Shaping a nanobody against a fungal ABM domain

The target is an ABM domain-containing protein from Ceratobasidium sp. AG-Ba, and the sequence shown may be just one domain of it.

Target sequence: MDTNLENLKGKIILHGHITAKEGQAERLQGLAKDIHDYALAGNEPGCLAHKLCRNGNDFLVFEEFASVEAVKAHRESPPFQAFLSEIEGGALSTGPPQMAFYEEV

The site is helical, made up of the target's Asp34 and residues between Glu69 and Glu88. It combines acidic and other polar side chains with a small nonpolar patch of Pro78, Pro79 and Ala82. The binder is a nanobody, and residues are numbered sequentially along each chain rather than by an antibody scheme.

Starting binder: EVQLVESGGGLVQTGDSLRLSCAASGSLDGLNFMAWFRQAPGKQRELVARVNSAGITYYADFAKVRFTISRDTAKQTVYLQMSSLRPEDTAVYYCAVYIRSKLYWGQGTQVTVSS

The predicted pose of the binder on its target:
Amino acid sequence: MDTNLENLKGKIILHGHITAKEGQAERLQGLAKDIHDYALAGNEPGCLAHKLCRNGNDFLVFEEFASVEAVKAHRESPPFQAFLSEIEGGALSTGPPQMAFYEEV
Amino acid sequence: EVQLVESGGGLVQTGDSLRLSCAASGSLDGLNFMAWFRQAPGKQRELVARVNSAGITYYADFAKVRFTISRDTAKQTVYLQMSSLRPEDTAVYYCAVYIRSKLYWGQGTQVTVSS
Repeated sequence: MDTNLENLKGKIILHGHITAKEGQAERLQGLAKDIHDYALAGNEPGCLAHKLCRNGNDFLVFEEFASVEAVKAHRESPPFQAFLSEIEGGALSTGPPQMAFYEEV
Repeated sequence: EVQLVESGGGLVQTGDSLRLSCAASGSLDGLNFMAWFRQAPGKQRELVARVNSAGITYYADFAKVRFTISRDTAKQTVYLQMSSLRPEDTAVYYCAVYIRSKLYWGQGTQVTVSS
């Protein structure tokens, strides 16, 4: 297994990138904003930071979690699942989200 | 306004099968997905499976082999067929519906799997 998430200890830092298909950036932003707002509204105590950023059709998220368990809870959240469901339809983005995970040193 | 009624939970033995049902009342216009989540004592609620408005399904890793989600769109009902049940599947199972950024939960149905 070579994602490296399960091997990380302590706080988990991650960034993700996804590109909206032409004409779909506003829709992608709305779905991503739902994830952001849900996580920071007290629904995910292990989500310590969440920055959602946009340049045209390109989106960046920078996130900090207390543990691997917190990352898993974030990915299981209903707005995250709604976002994935739209991605799976193939009309929203040019490809899957590109994610990288780090532990803080 | 959407209301969800789960049914089909109960006490079963290891190896048994069980089918959960969740009927939705109200309009599902704008539906993103219907889903099953579960929560065991002392654990966080976790996704089991979801099916989107186009009928595309997704399963958590623990459910991929043993569980099947399906919809009857005419009845606005989502099902979870569970087979080869194990004690670790013991949990309250919740139906969820996500519509236009609004999340609706059912009351939950208890599934208990004895050894």

Every structure and outcome here is computed, and none is measured. Each mutant is made from, and compared with, the template, meaning the best design up to that point.

Q: The binder's Arg50, in CDR2, hydrogen-bonds to the target's Gln81, rests against Gln81 and Ser85, and forms a salt bridge with Glu88. Could R50P cost the binder some of its predicted grip?

A: Yes, the predicted grip loosens greatly, and no reliable bound arrangement emerges. Proline has neither the reach nor the charge to replace arginine, and it may also distort the local backbone. The template keeps Arg50.

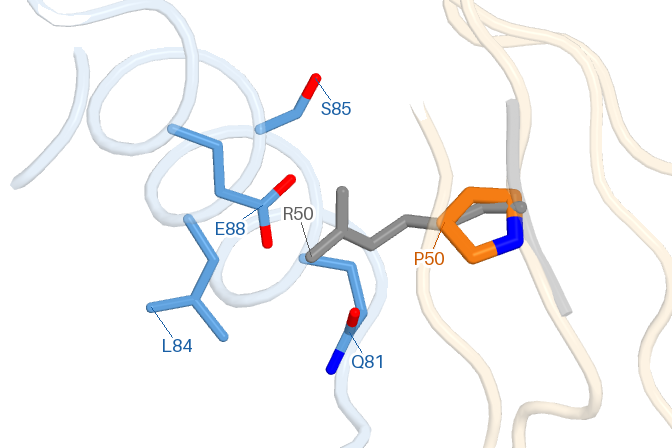
R50P is laid onto the earlier design's pose near the target's Gln81, Leu84, Ser85 and Glu88, with the old side chain gray, the new one orange and target residues blue. Dashes in these pictures mark polar contacts in a single prediction; the description keeps to bonds found in a majority of the models.

Q: The binder's Tyr58, also in CDR2, only grazes the target's Gln81 and Glu88. Does Y58F sacrifice predicted binding strength?

A: No, predicted strength is about the same. Phenylalanine brushes the same residues just as lightly, which suggests that the tyrosine hydroxyl contributes little at this edge of the interface. The edit is not carried forward.

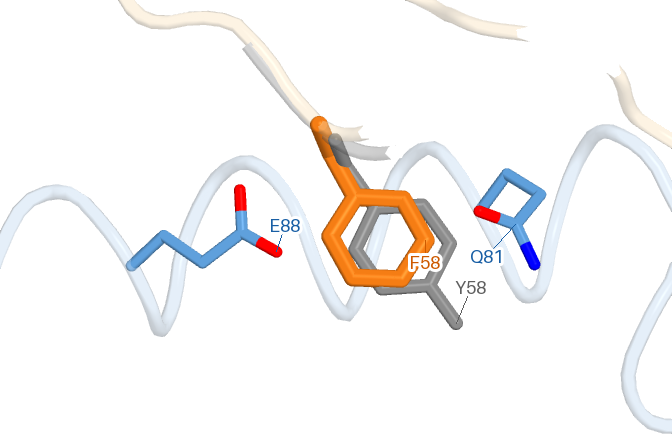
Y58F is shown beside the target's Gln81 and Glu88.

Q: The binder's Tyr98, in CDR3, lies against the target's Pro78, Pro79 and Ala82. Does Y98G reduce the computed affinity?

A: Yes, computed affinity seems to fall sharply, and the binder's placement becomes uncertain. Aromatic rings stack well on proline, so removing the side chain probably leaves this nonpolar patch uncovered. Glycine may also make the loop floppier. Tyr98 stays.

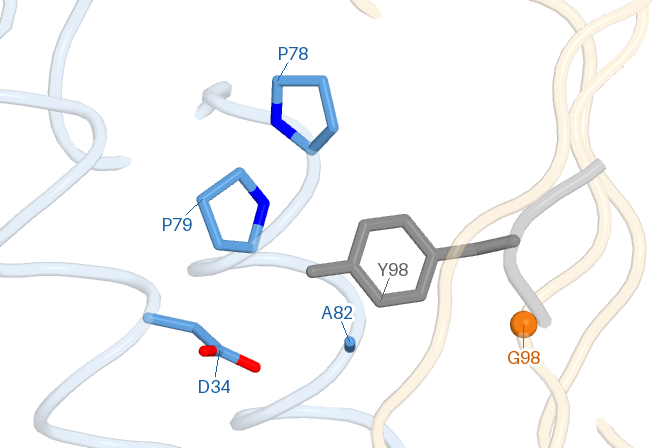
Y98G is shown with the target's Asp34, Pro78, Pro79 and Ala82.

Q: Y98F keeps the binder's ring over the target's Pro78, Pro79 and Ala82 in principle, removing only the hydroxyl. Is that bad news for predicted binding?

A: Yes, it is very bad news in the prediction, which yields no dependable complex. The contacts do not explain this, since Tyr98 shows no hydrogen bond to the target. A ring alone appears insufficient, and the template is unchanged.

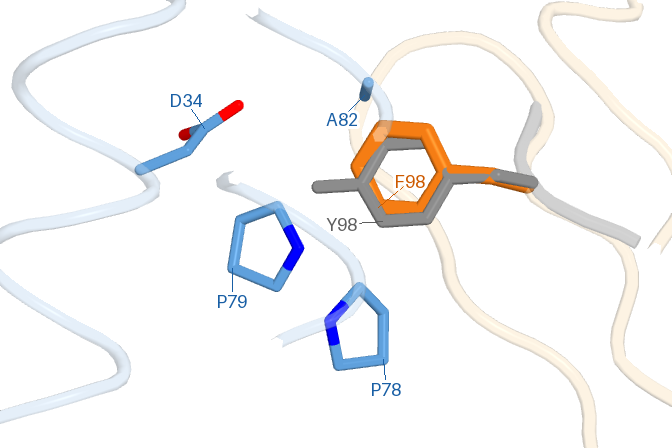
Y98F is shown with the target's Asp34, Pro78, Pro79 and Ala82.

Q: R50H puts a histidine where the binder's arginine reaches the target's Gln81, Ser85 and Glu88. How is this mutant predicted to fare against the template?

A: It is predicted to fare far worse, with no trustworthy position on the target. Histidine can form hydrogen bonds, but it is shorter and mostly uncharged at neutral pH, so it probably cannot sustain the salt bridge to Glu88. Arg50 remains.

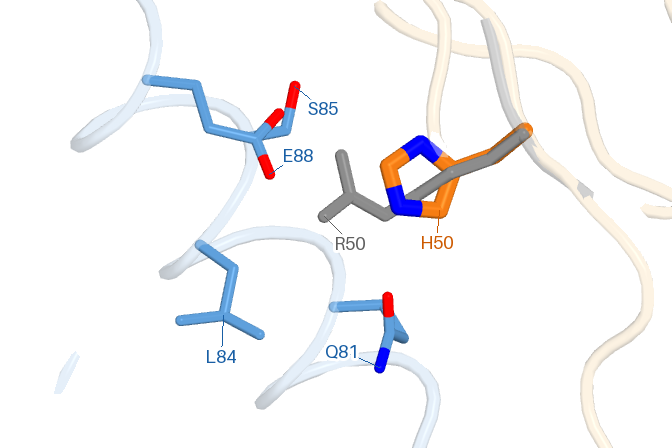
R50H is laid onto the earlier design's pose near the target's Gln81, Leu84, Ser85 and Glu88.

Q: The binder's Phe33, in CDR1, sits against the target's Pro78, Gln81 and Ala82. Is the binder predicted to bind better with F33L?

A: No, it is predicted to bind much worse, and its docking is unresolved. Leucine is hydrophobic too, but it lacks the broad, flat face that probably lets phenylalanine span this part of the helix. The edit is dropped.

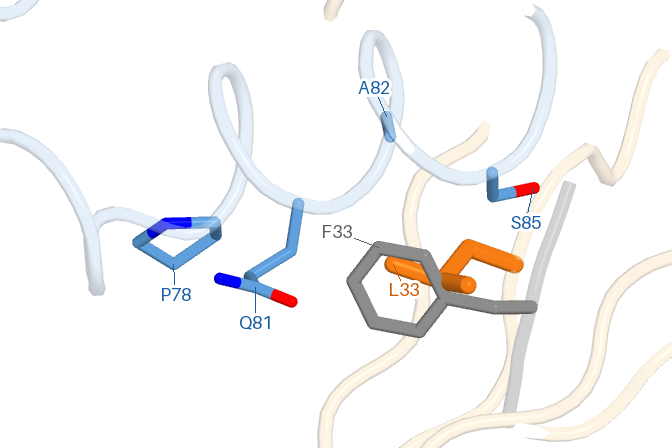
F33L is shown with the target's Pro78, Gln81, Ala82 and Ser85.

Q: F33I replaces that same binder ring, which touches the target's Pro78, Gln81 and Ala82, with isoleucine. Could it cost the binder some of its modelled grip?

A: Yes, the modelled grip loosens severely, again without a credible bound structure. Isoleucine branches closer to the backbone than leucine, yet the result is alike. The likely lesson is that this position needs aromatic shape or size as well as hydrophobicity. The template keeps Phe33.

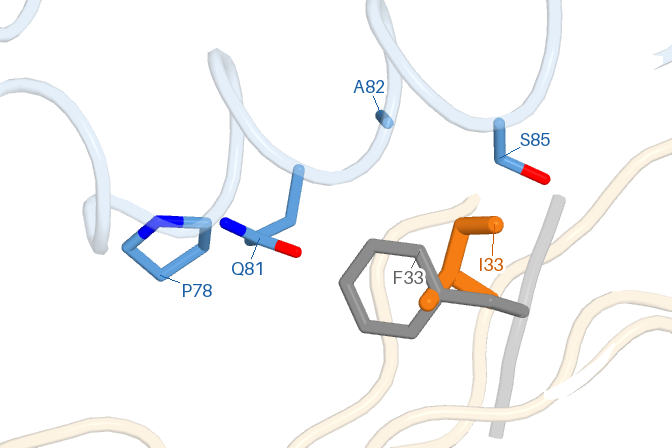
F33I is shown with the target's Pro78, Gln81, Ala82 and Ser85.

Q: Y98E swaps the binder's tyrosine on the target's Pro78, Pro79 and Ala82 for glutamate. Does it sacrifice predicted binding strength?

A: Yes, a great deal of predicted strength is sacrificed, and the binder finds no convincing placement. A carboxylate is a poor partner for a nonpolar patch on an otherwise acidic site. Charge need not be the whole cause, though, because uncharged replacements also do badly. Tyr98 is retained.

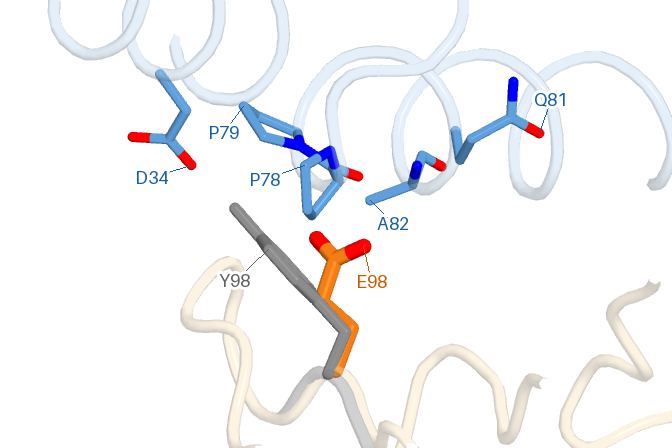
Y98E is laid onto the earlier design's pose near the target's Asp34, Pro78, Pro79, Gln81 and Ala82.

Q: The binder's Leu103, in CDR3, leans on the target's Pro78. Does L103S reduce the computed affinity?

A: No, computed affinity seems to increase greatly. Serine still touches Pro78 and makes no new hydrogen bond to the target, so the contacts offer no clear explanation. One possibility is that a smaller side chain lets the loop settle more comfortably around the proline. The L103S mutant becomes the template.

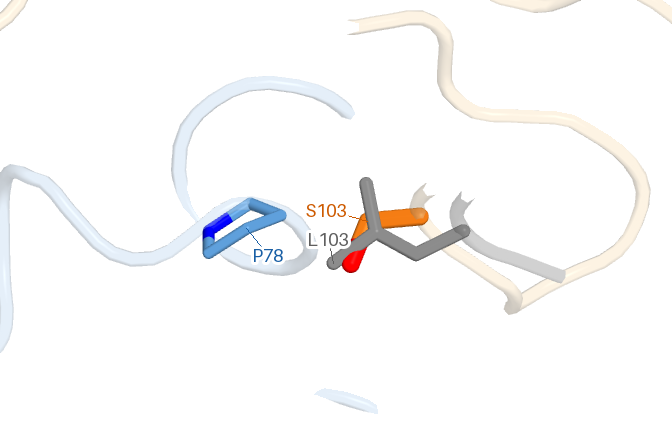
L103S is shown beside the target's Pro78.

Q: The binder's Ser101, in CDR3, hydrogen-bonds to the target's Asp34. Is S101V bad news for predicted binding?

A: Yes, the prediction is much worse. Valine rests against Asp34 but cannot hydrogen-bond through its side chain, so it probably shields the carboxylate from water while giving it no partner. A new hydrogen bond from the binder's Asn52 to the target's Ser85 does not make up the difference. Ser101 stays.

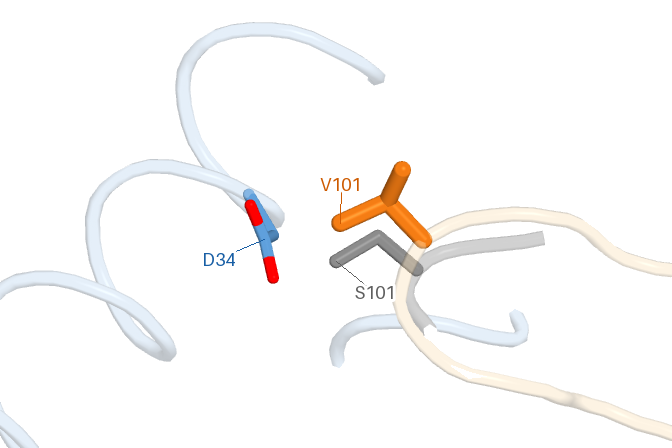
S101V is shown beside the target's Asp34.

Q: The binder's Ser103 now touches the target's Pro78. How is the S103V mutant predicted to fare against the template?

A: It is predicted to fare about equally. Valine keeps the contact with Pro78, and the binder's Asn32 gains a hydrogen bond to the backbone of the target's Ala82. Because polar serine and nonpolar valine perform alike, the earlier gain over leucine probably reflects smaller size rather than the hydroxyl. The template keeps Ser103.

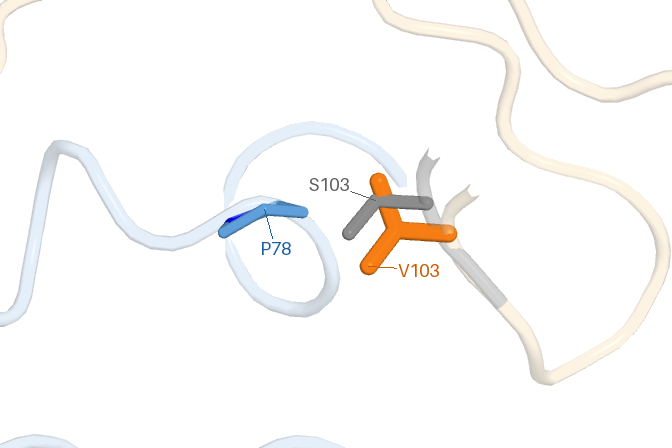
S103V is shown beside the target's Pro78.

Q: In the current template, the binder's Phe33 lies against the target's Gln81 and Ala82. Is the binder predicted to bind better with F33W?

A: Yes, it is predicted to bind better. Tryptophan covers Pro78 as well as Gln81 and Ala82, and it hydrogen-bonds to the backbone of Pro78. Elsewhere, the binder's Leu47 gains packing against the target's Glu76, Arg50 gains packing against Gln81, and Asn52 forms a hydrogen bond to Ser85. The indole probably suits this spot because it enlarges the aromatic face that leucine and isoleucine lack while adding an NH donor. The template is now F33W/L103S.

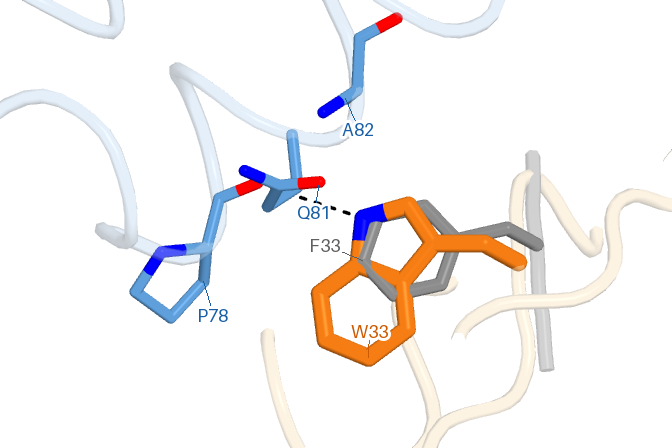
F33W is shown with the target's Pro78, Gln81 and Ala82.

Q: The binder's Asn32, in CDR1, touches the target's Ala82 and hydrogen-bonds to Ser85 and Glu86. Could N32D cost the binder some of its predicted grip?

A: Yes, the predicted grip loosens. Aspartate still touches Ala82, but the hydrogen bonds disappear and its negative charge sits close to Glu86. The two side chains have nearly the same shape, so the loss likely comes from trading an amide donor for a repelling charge. Asn32 is kept.

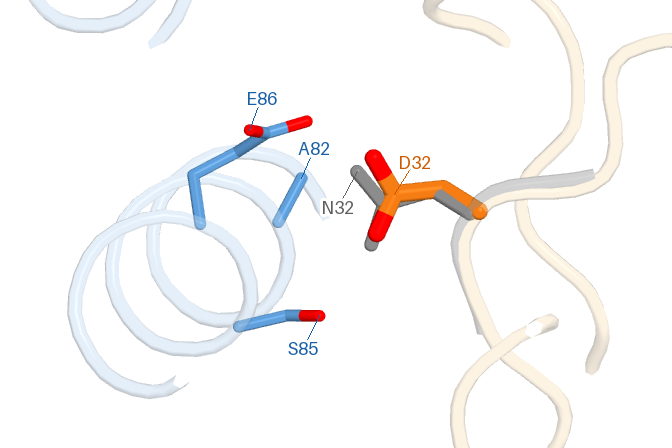
N32D is shown with the target's Ala82, Ser85 and Glu86.

Q: The binder's Arg50 still hydrogen-bonds to the target's Gln81, lies along Gln81 and Ser85, and pairs with Glu88. Does R50Q sacrifice computed binding strength?

A: Yes, computed strength drops steeply, leaving no well-defined complex. Glutamine is flexible and can donate hydrogen bonds, but it is neutral and shorter than arginine. Together with proline and histidine, it suggests that reach, positive charge or both are needed here. The edit is set aside.

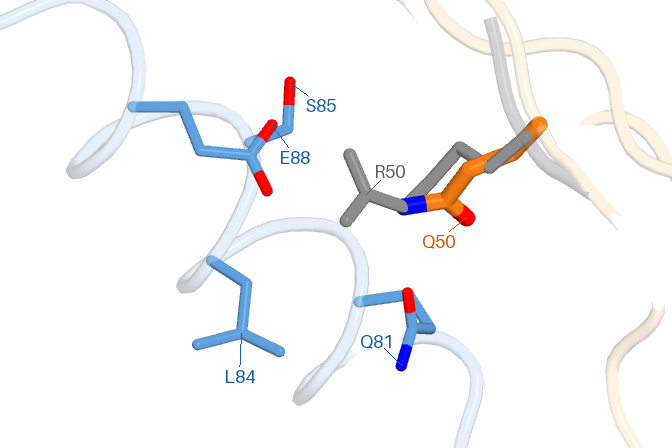
R50Q is laid onto the earlier design's pose near the target's Gln81, Leu84, Ser85 and Glu88.

Q: The binder's Tyr98 continues to cover the target's Pro78, Pro79 and Ala82. Does Y98N reduce the predicted affinity?

A: Yes, predicted affinity seems to decrease greatly, and the binder cannot be placed with any assurance. Asparagine offers a polar group but probably too little surface to cover the prolines. The template is unchanged.

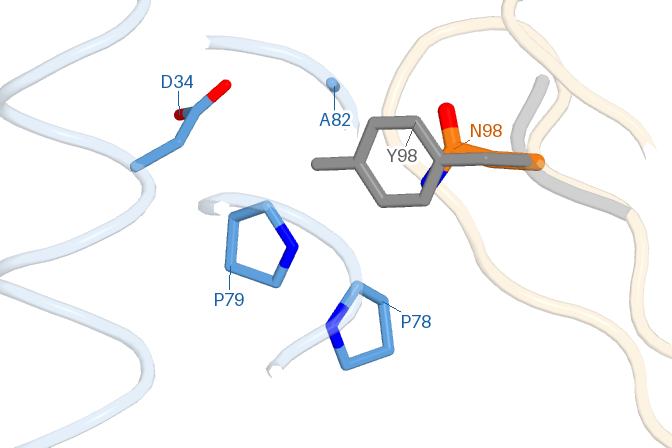
Y98N is laid onto the earlier design's pose near the target's Asp34, Pro78, Pro79 and Ala82.

Q: Y98G, now made in the F33W/L103S template, removes the binder side chain lying on the target's Pro78, Pro79 and Ala82. Is it bad news for modelled binding in this setting?

A: Yes, modelled binding is far worse, with no reliable bound structure, just as in the starting design. The gains at positions 33 and 103 apparently cannot compensate for losing the tyrosine. Tyr98 stays.

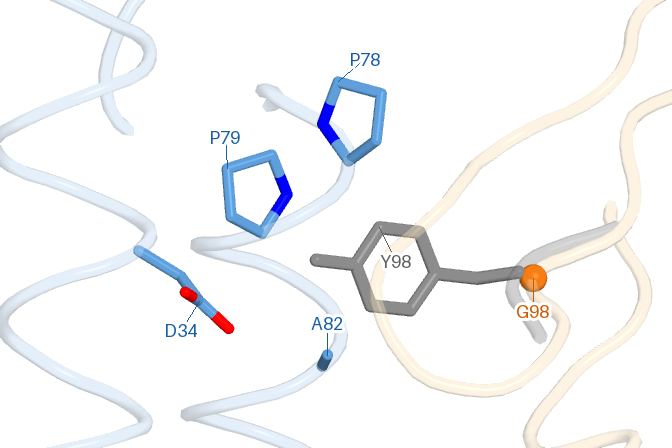
Y98G is shown with the target's Asp34, Pro78, Pro79 and Ala82.

The best design overall is F33W/L103S. It is predicted to bind far better than the starting binder, and its interface is modelled with confidence.

Final binder: EVQLVESGGGLVQTGDSLRLSCAASGSLDGLNWMAWFRQAPGKQRELVARVNSAGITYYADFAKVRFTISRDTAKQTVYLQMSSLRPEDTAVYYCAVYIRSKSYWGQGTQVTVSS

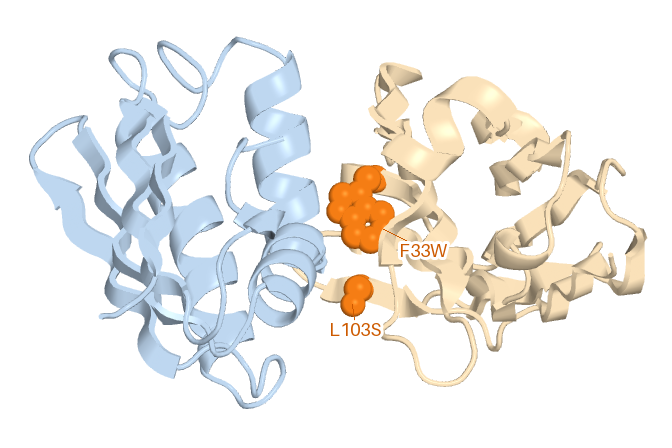
The whole final complex shows the target in pale blue, the binder in pale orange and the side chains that differ from the start as orange spheres.

The predictions favor a binder that covers the target's patch around Pro78 and Ala82 with large aromatic side chains. Tryptophan does best at binder position 33, where it also hydrogen-bonds to the target's backbone. At position 98 only tyrosine holds up among the residues tried. Beside Pro78, position 103 favors something compact, either serine or valine.

Around that patch, the predictions favor polar partners for the target's acidic residues: Arg50 for Glu88, Ser101 for Asp34 and Asn32 for Glu86. In the final model, the binder's Asn52 also hydrogen-bonds to the target's Ser85, while framework residues Gln44 and Leu47 meet Glu69 and Glu76, though none of these binder positions is tested by an edit. Peripheral position 58 accepts tyrosine or phenylalanine.

The predictions argue against aliphatic replacements at binder position 33, leucine's bulk at 103, a shorter or neutral side chain at 50, a negative charge at 32 and loss of the hydrogen-bond donor at 101. They also argue against replacing Tyr98, even with phenylalanine.